The target is a CopG family transcriptional regulator from Myxococcia.

Target sequence: MPKHQRKLRIYISADALALLKHLDYPCSEEVLASAKRVEGLEDEGMDYELSGTRDDFESLAGWVAGDANHADRRQKRKLALLLALSDALEAVL

Starting nanobody, numbered sequentially along the chain: QVQLQESGGGLVQAGGSLRLSCAVSGITVSDSVMYWYRQAPGKQRELVAIIYRDGKILYADSAKGRFTISRDNTKNTVYLQMDNLKPEDTAVYYCNADYRGDEYWGQGTQVTVSS

Every structure and binding effect described here is a model's prediction, not a measurement.

The first variant changes binder tyrosine 35 to proline and tyrosine 52 to valine. Tyr35, in CDR1, rests against target Arg9, while Tyr52, in CDR2, covers target Ala91 and Val92. Predicted affinity decreases sharply, and the model cannot place the binder reliably. Both aromatic surfaces are gone, and proline may also distort its strand.

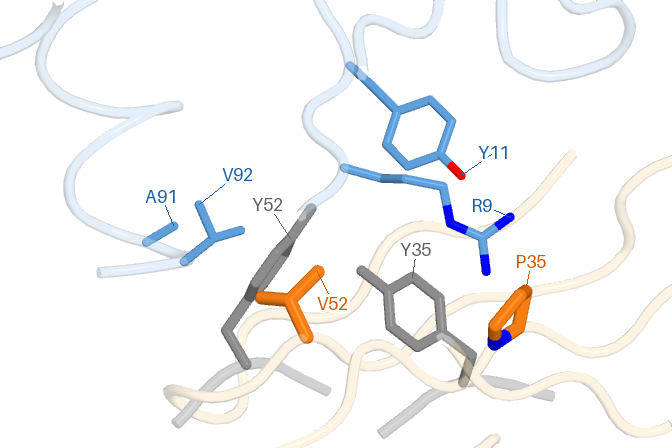
Tyrosine 52 to valine and tyrosine 35 to proline near target Arg9, Ala91 and Val92, with old side chains gray, new ones orange and target residues blue. The close-ups each come from a single predicted structure, whose polar contacts are dashed; a bond that most other predictions lack is treated as absent in the text.

Next come tyrosine 52 to phenylalanine, over target Ala91 and Val92, and tyrosine 104 to phenylalanine, at a CDR3 position with no lasting target contact. Computed binding goes down. Phe52 keeps the same partners and Phe104 stays clear of the target, so the contacts leave the loss unexplained.

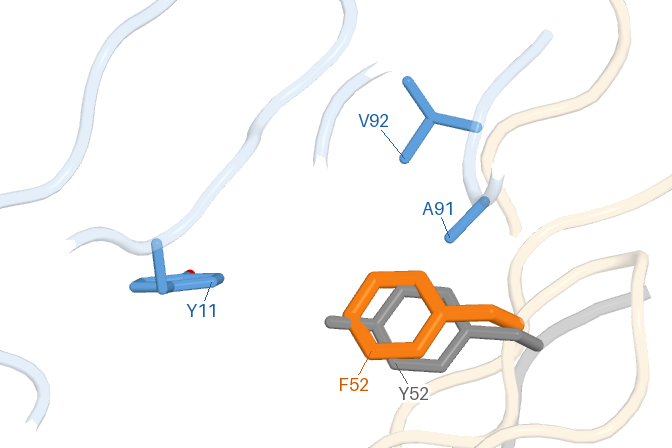
Tyrosine 52 to phenylalanine beside target Tyr11, Ala91 and Val92.

Leucine 58 to tyrosine alters a CDR2 residue lying against target Glu44, and glycine 101 to asparagine alters a CDR3 residue that hydrogen-bonds to target Lys7, backbone to backbone. The pair is predicted to be very harmful. No dependable complex emerges, possibly because either larger side chain crowds its site.

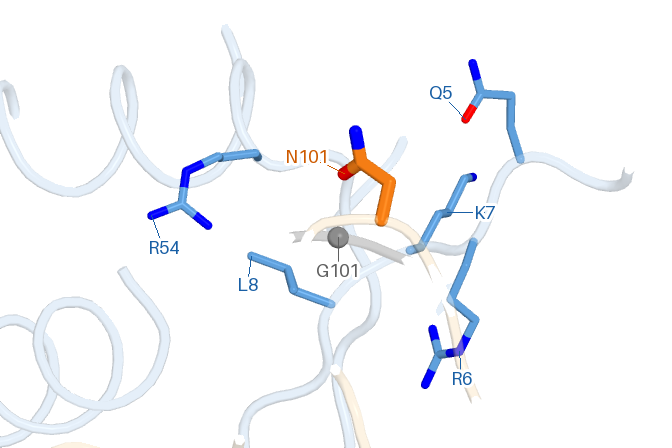
Glycine 101 to asparagine near target Arg6, Lys7 and Arg54.

Another variant combines tyrosine 35 to methionine, against target Arg9, with arginine 53 to lysine. Binder Arg53, in CDR2, hydrogen-bonds to the backbone of target Leu93 and sits near the like-charged target Arg54. Predicted affinity decreases. Met35 still meets Arg9, and Lys53 keeps both relationships while also leaning on Leu93. Flexible methionine may support Arg9 less well than a flat ring, though the mutations cannot be separated.

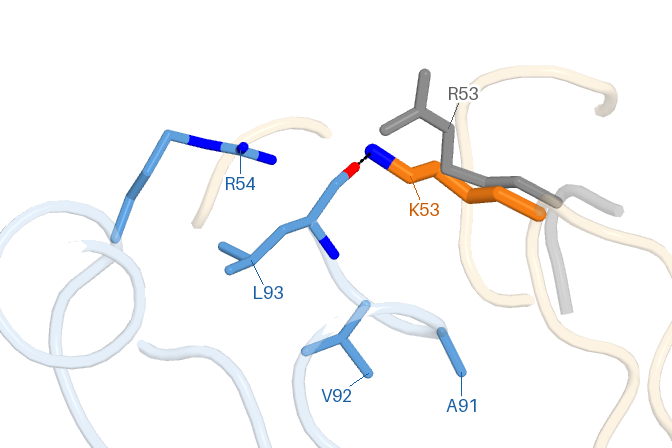
Arginine 53 to lysine near target Arg54 and Leu93.

Arginine 53 to isoleucine is then paired with glycine 101 to serine, at the residues bonded to the backbones of target Leu93 and Lys7. Together they are predicted to be harmless, with no clear gain, and the starting design stays the incumbent. Ile53 only grazes target Ala91, and Ser101 brushes Gln5 through Lys7 and Arg54. Relief of charge repulsion may offset the lost hydrogen bonds.

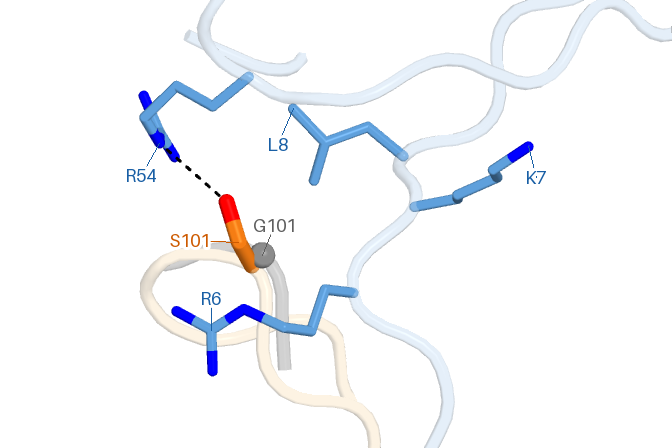
Glycine 101 to serine near target Arg6, Lys7 and Arg54.

In CDR3, asparagine 96 to aspartate accompanies aspartate 98 to asparagine. Asn96 hydrogen-bonds to target Arg9, while Asp98 only skims target Lys7, Leu8 and Arg9. Computed binding goes up, and this variant becomes the incumbent. Asp96 makes a salt bridge with Arg9, and Asn98 bonds to the Lys7 backbone. The swap seems to put the charge where it finds a partner and the amide where it can engage the main chain.

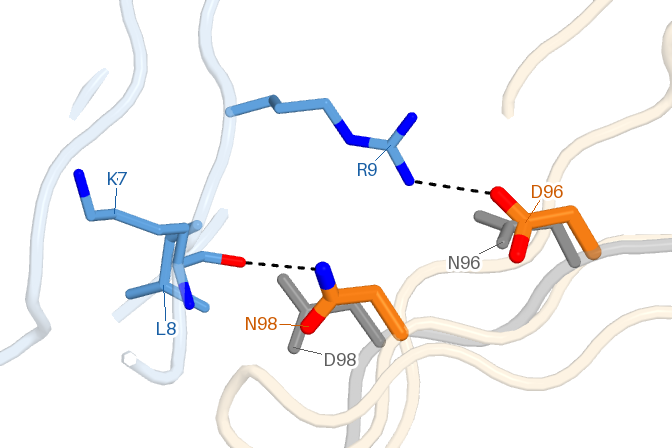
Aspartate 98 to asparagine and asparagine 96 to aspartate along target Lys7, Leu8 and Arg9.

Leucine 58 to tryptophan is tried alone, where the incumbent's leucine touches target Glu44 and Met46. Predicted affinity decreases steeply. The model finds no trustworthy binding mode, suggesting that the indole is too large for this spot.

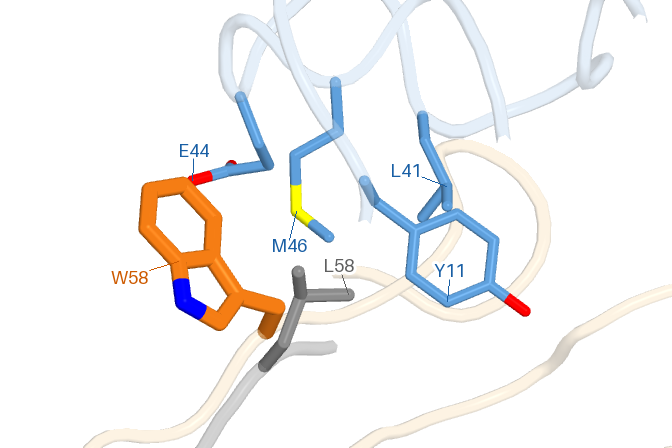
Leucine 58 to tryptophan among target Tyr11, Leu41, Glu44 and Met46.

Tyrosine 35 to leucine and leucine 58 to histidine change the residues against target Arg9 and against target Glu44 and Met46, respectively. Computed binding goes far down, and the binder's placement becomes uncertain. Tyrosine, tryptophan and histidine at 58 all share this result, so rings may fit poorly there, although Leu35 could contribute.

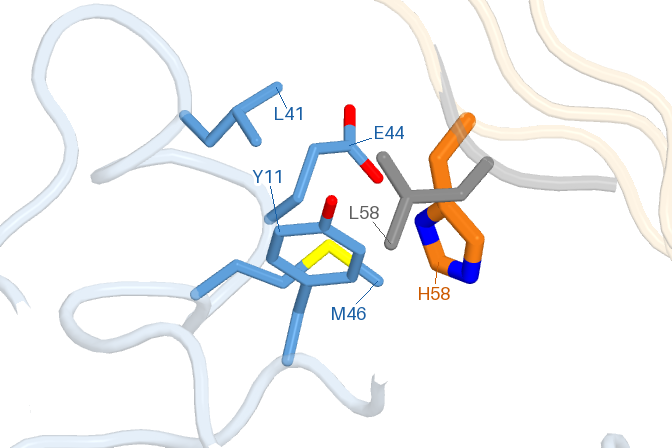
Leucine 58 to histidine near target Leu41, Glu44 and Met46.

The following variant carries aspartate 54 to asparagine and aspartate 102 to glutamate. Binder Asp54, in CDR2, has no stable partner, while Asp102, in CDR3, forms a salt bridge with target Arg6. The pair is predicted to be helpful and joins the incumbent. Asn54 settles against target Ala91, and Glu102 keeps the bridge while also lying along Arg6. Elsewhere, binder Leu58 reaches target Leu41, binder Tyr59 and Lys64 add contacts with target Glu44, and binder Leu47 leaves target Tyr11. Neutrality beside a nonpolar patch and longer reach toward Arg6 could each help.

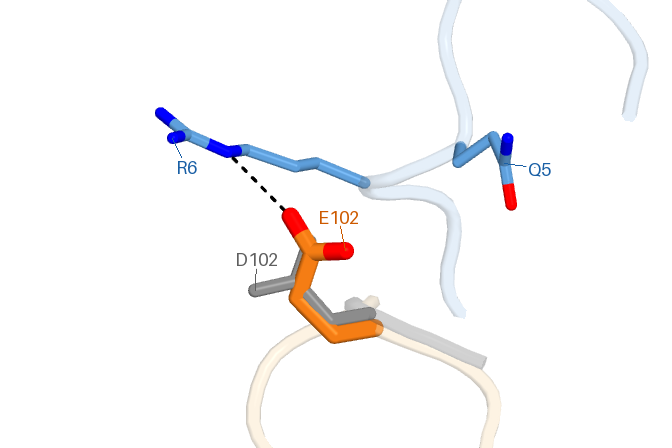
Aspartate 102 to glutamate beside target Gln5 and Arg6.

Within CDR2, isoleucine 50 to phenylalanine comes with tyrosine 59 to arginine. Ile50 rests on target Tyr11, and the Tyr59 backbone bonds to target Glu44. Predicted affinity decreases. Both contacts survive, and binder Tyr52 gains a bond to the Tyr11 backbone, but binder Lys64 loses its salt bridge with Glu44 and Leu58 leaves target Leu41. Those losses may outweigh the gain.

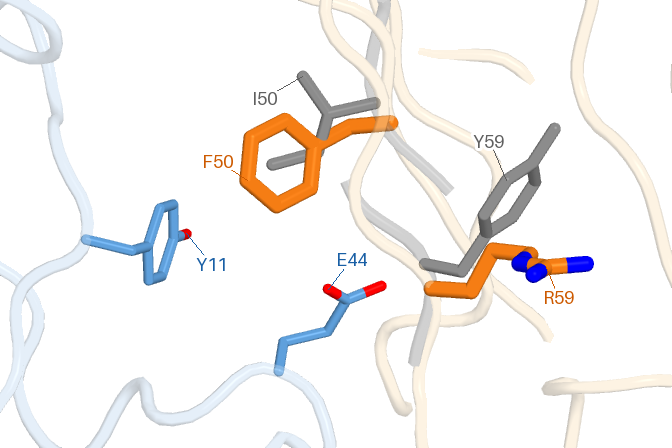
Tyrosine 59 to arginine and isoleucine 50 to phenylalanine near target Tyr11 and Glu44.

Tyrosine 59 to arginine returns with glycine 101 to serine, at the backbone links to target Glu44 and Lys7. This combination is predicted to be harmful. Arg59 keeps its bond, Ser101 trades the Lys7 bond for contact with target Arg6, and binder Asn54 leaves target Ala91. Binder Lys64 again loses Glu44, hinting that the nearby Arg59 disturbs that salt bridge.

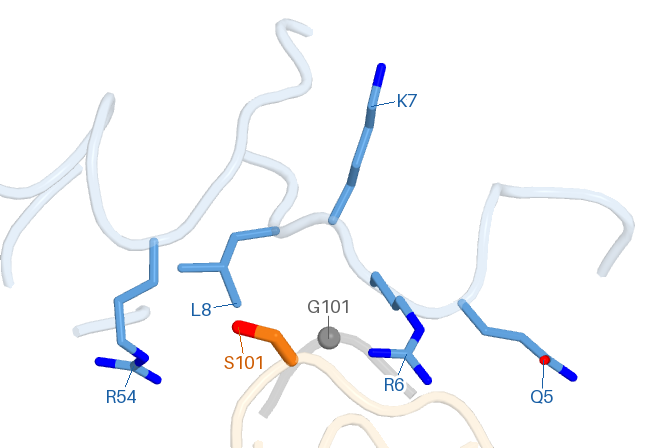
Glycine 101 to serine along target Gln5, Arg6 and Lys7.

Valine 33 to phenylalanine, in CDR1, and asparagine 54 to tryptophan replace residues touching target Val92 and Ala91, respectively. Computed binding goes down heavily, with no credible docking. This helical patch may lack room for one or both rings.

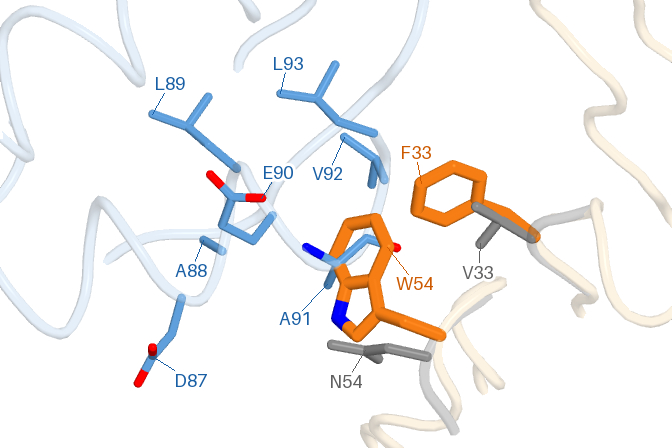
Asparagine 54 to tryptophan and valine 33 to phenylalanine, overlaid on the incumbent's pose near target Ala91 and Val92.

Aspartate 96 to asparagine and glycine 101 to isoleucine involve the salt bridge to target Arg9 and the backbone bond to target Lys7. A large decrease in affinity is predicted. Asn96 retains a hydrogen bond to Arg9, Ile101 merely grazes target His4 and Arg6, and several CDR2 contacts disappear. Both the lost charge and a branched side chain in the loop are plausible causes.

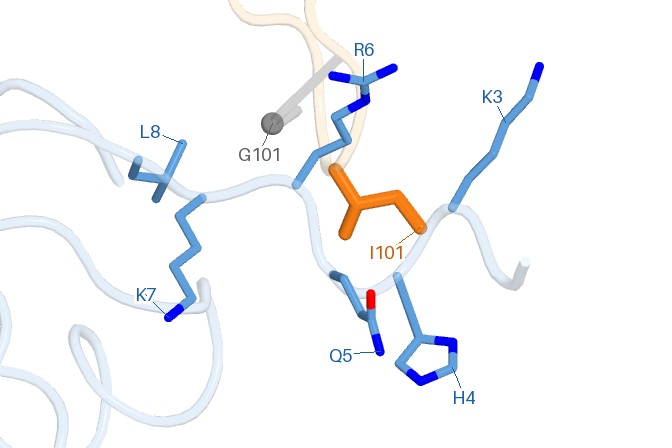
Glycine 101 to isoleucine near target His4, Arg6 and Lys7.

Tyrosine 52 to tryptophan, over target Ala91 and Val92, is combined with glycine 101 to asparagine, opposite target Lys7. The mutations are predicted to be strongly harmful. Trp52 keeps its partners, but Asn101 exchanges the Lys7 bond for one to the backbone of target Arg54, and contacts with target Glu44 and Met46 thin out. The added bulk may shift the whole binder.

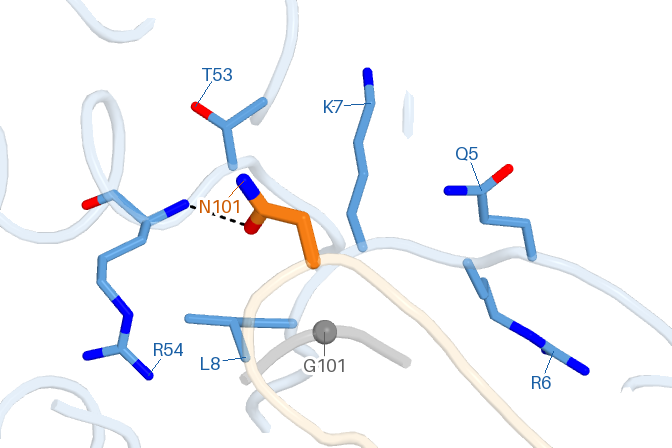
Glycine 101 to asparagine near target Lys7 and Arg54.

Glutamate 103 to aspartate alone shortens a CDR3 side chain that forms a salt bridge with target Arg9. Predicted affinity increases, making this the incumbent. The bridge persists and no new contact explains the gain, though a shorter chain may give up less freedom on binding.

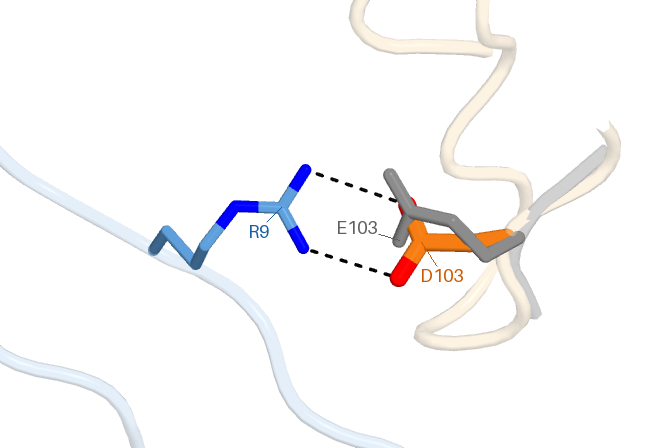
Glutamate 103 to aspartate facing target Arg9.

Asparagine 98 to aspartate, also alone, changes the residue bonded to the backbone of target Lys7. Computed binding goes down sharply. Asp98 only skims Lys7 through Arg9. Binder Tyr37 picks up a bond to Arg9, but contacts with target Ala91 and Leu41 are reduced. The amide probably matters as a hydrogen-bond donor, a role a carboxylate cannot fill.

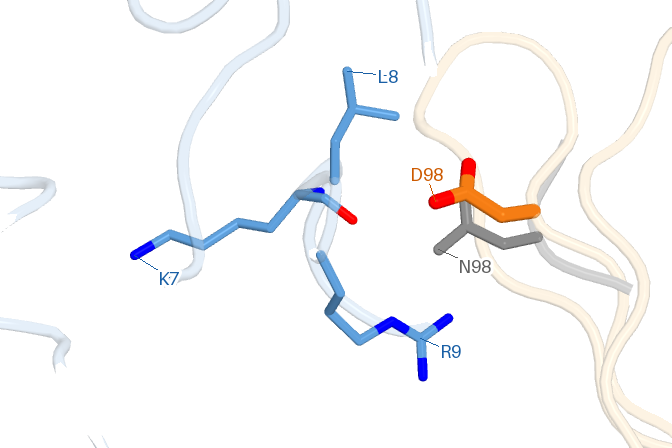
Asparagine 98 to aspartate beside target Lys7, Leu8 and Arg9.

Glycine 101 to asparagine and aspartate 103 to leucine alter the residues holding target Lys7 and Arg9. The variant is predicted to be harmful. Asn101 keeps the Lys7 bond this time and touches target Arg54, while Leu103 lies against Lys7 and Arg9 and bonds to the target Gln5 backbone. Binder Tyr37 engages Arg9 and target Tyr11. These additions apparently cannot repay the lost salt bridge and the loosened hold on target Ala91 and Val92.

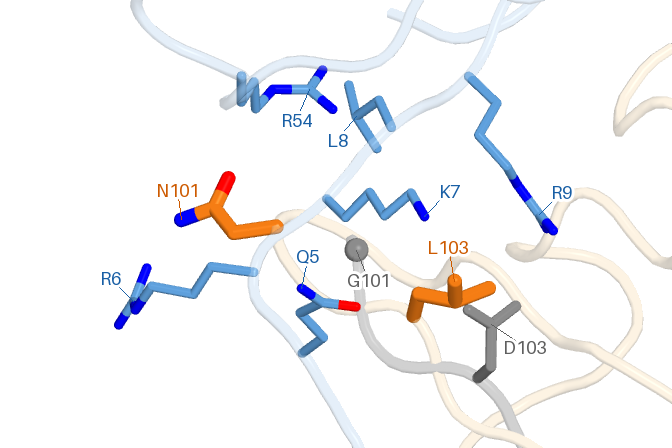
Glycine 101 to asparagine and aspartate 103 to leucine near target Gln5, Lys7, Arg9 and Arg54.

Asparagine 54 to aspartate and glutamate 102 to aspartate restore the starting residues at positions now touching target Ala91 and Arg6. Predicted affinity decreases. Asp54 loses Ala91, while Asp102 still bridges to Arg6 and adds a bond to target His4. The contacts point toward position 54, but neither mutation is tested alone.

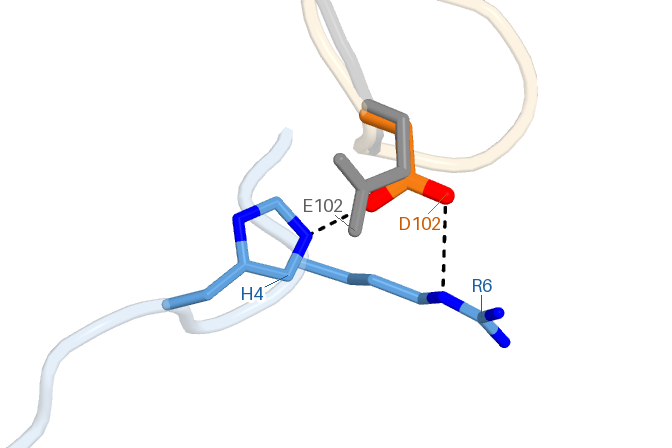
Glutamate 102 to aspartate near target His4 and Arg6.

The best design carries aspartate 54 to asparagine, asparagine 96 to aspartate, aspartate 98 to asparagine, aspartate 102 to glutamate and glutamate 103 to aspartate. Its predicted binding is far better than the start's, and its interface is modelled with confidence.

Final sequence: QVQLQESGGGLVQAGGSLRLSCAVSGITVSDSVMYWYRQAPGKQRELVAIIYRNGKILYADSAKGRFTISRDNTKNTVYLQMDNLKPEDTAVYYCDANYRGEDYWGQGTQVTVSS

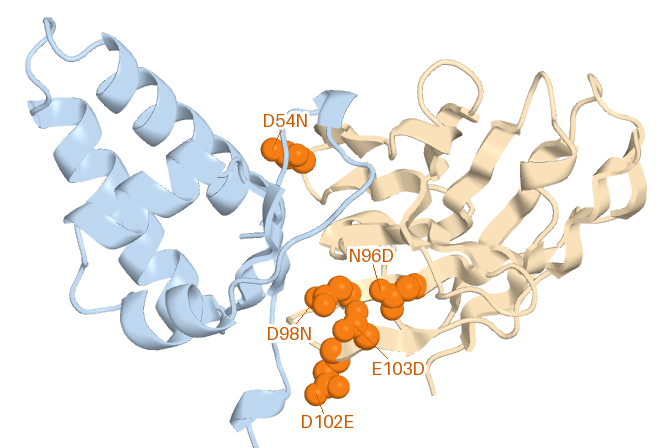
The final complex, with the target pale blue, the binder pale orange and the mutated side chains as orange spheres.

The predictions favor a CDR3 that matches the target's basic stretch from Arg6 to Arg9: aspartates at binder positions 96 and 103 for Arg9, glutamate at 102 for Arg6, and Asn98 and Gly101 bonding to the Lys7 backbone. Single mutations directly support Asn98 and Asp103. Glycine is the safest choice at 101, although serine is tolerated in one pairing.

Elsewhere, they favor keeping binder Tyr35 against target Arg9, Ile50 on target Tyr11, and Val33, Tyr52 and neutral Asn54 over target Ala91 and Val92. Around the target's Gly40 to Met46 segment, the modelled interface uses binder Leu47, Leu58, the Tyr59 backbone, Asp61 and the Lys64 salt bridge. The predictions argue most directly against tryptophan at 58 and aspartate at 98 and, from paired mutations, against other rings at 58, arginine at 59, extra bulk near Ala91 and Val92, and removing either acid that faces Arg9.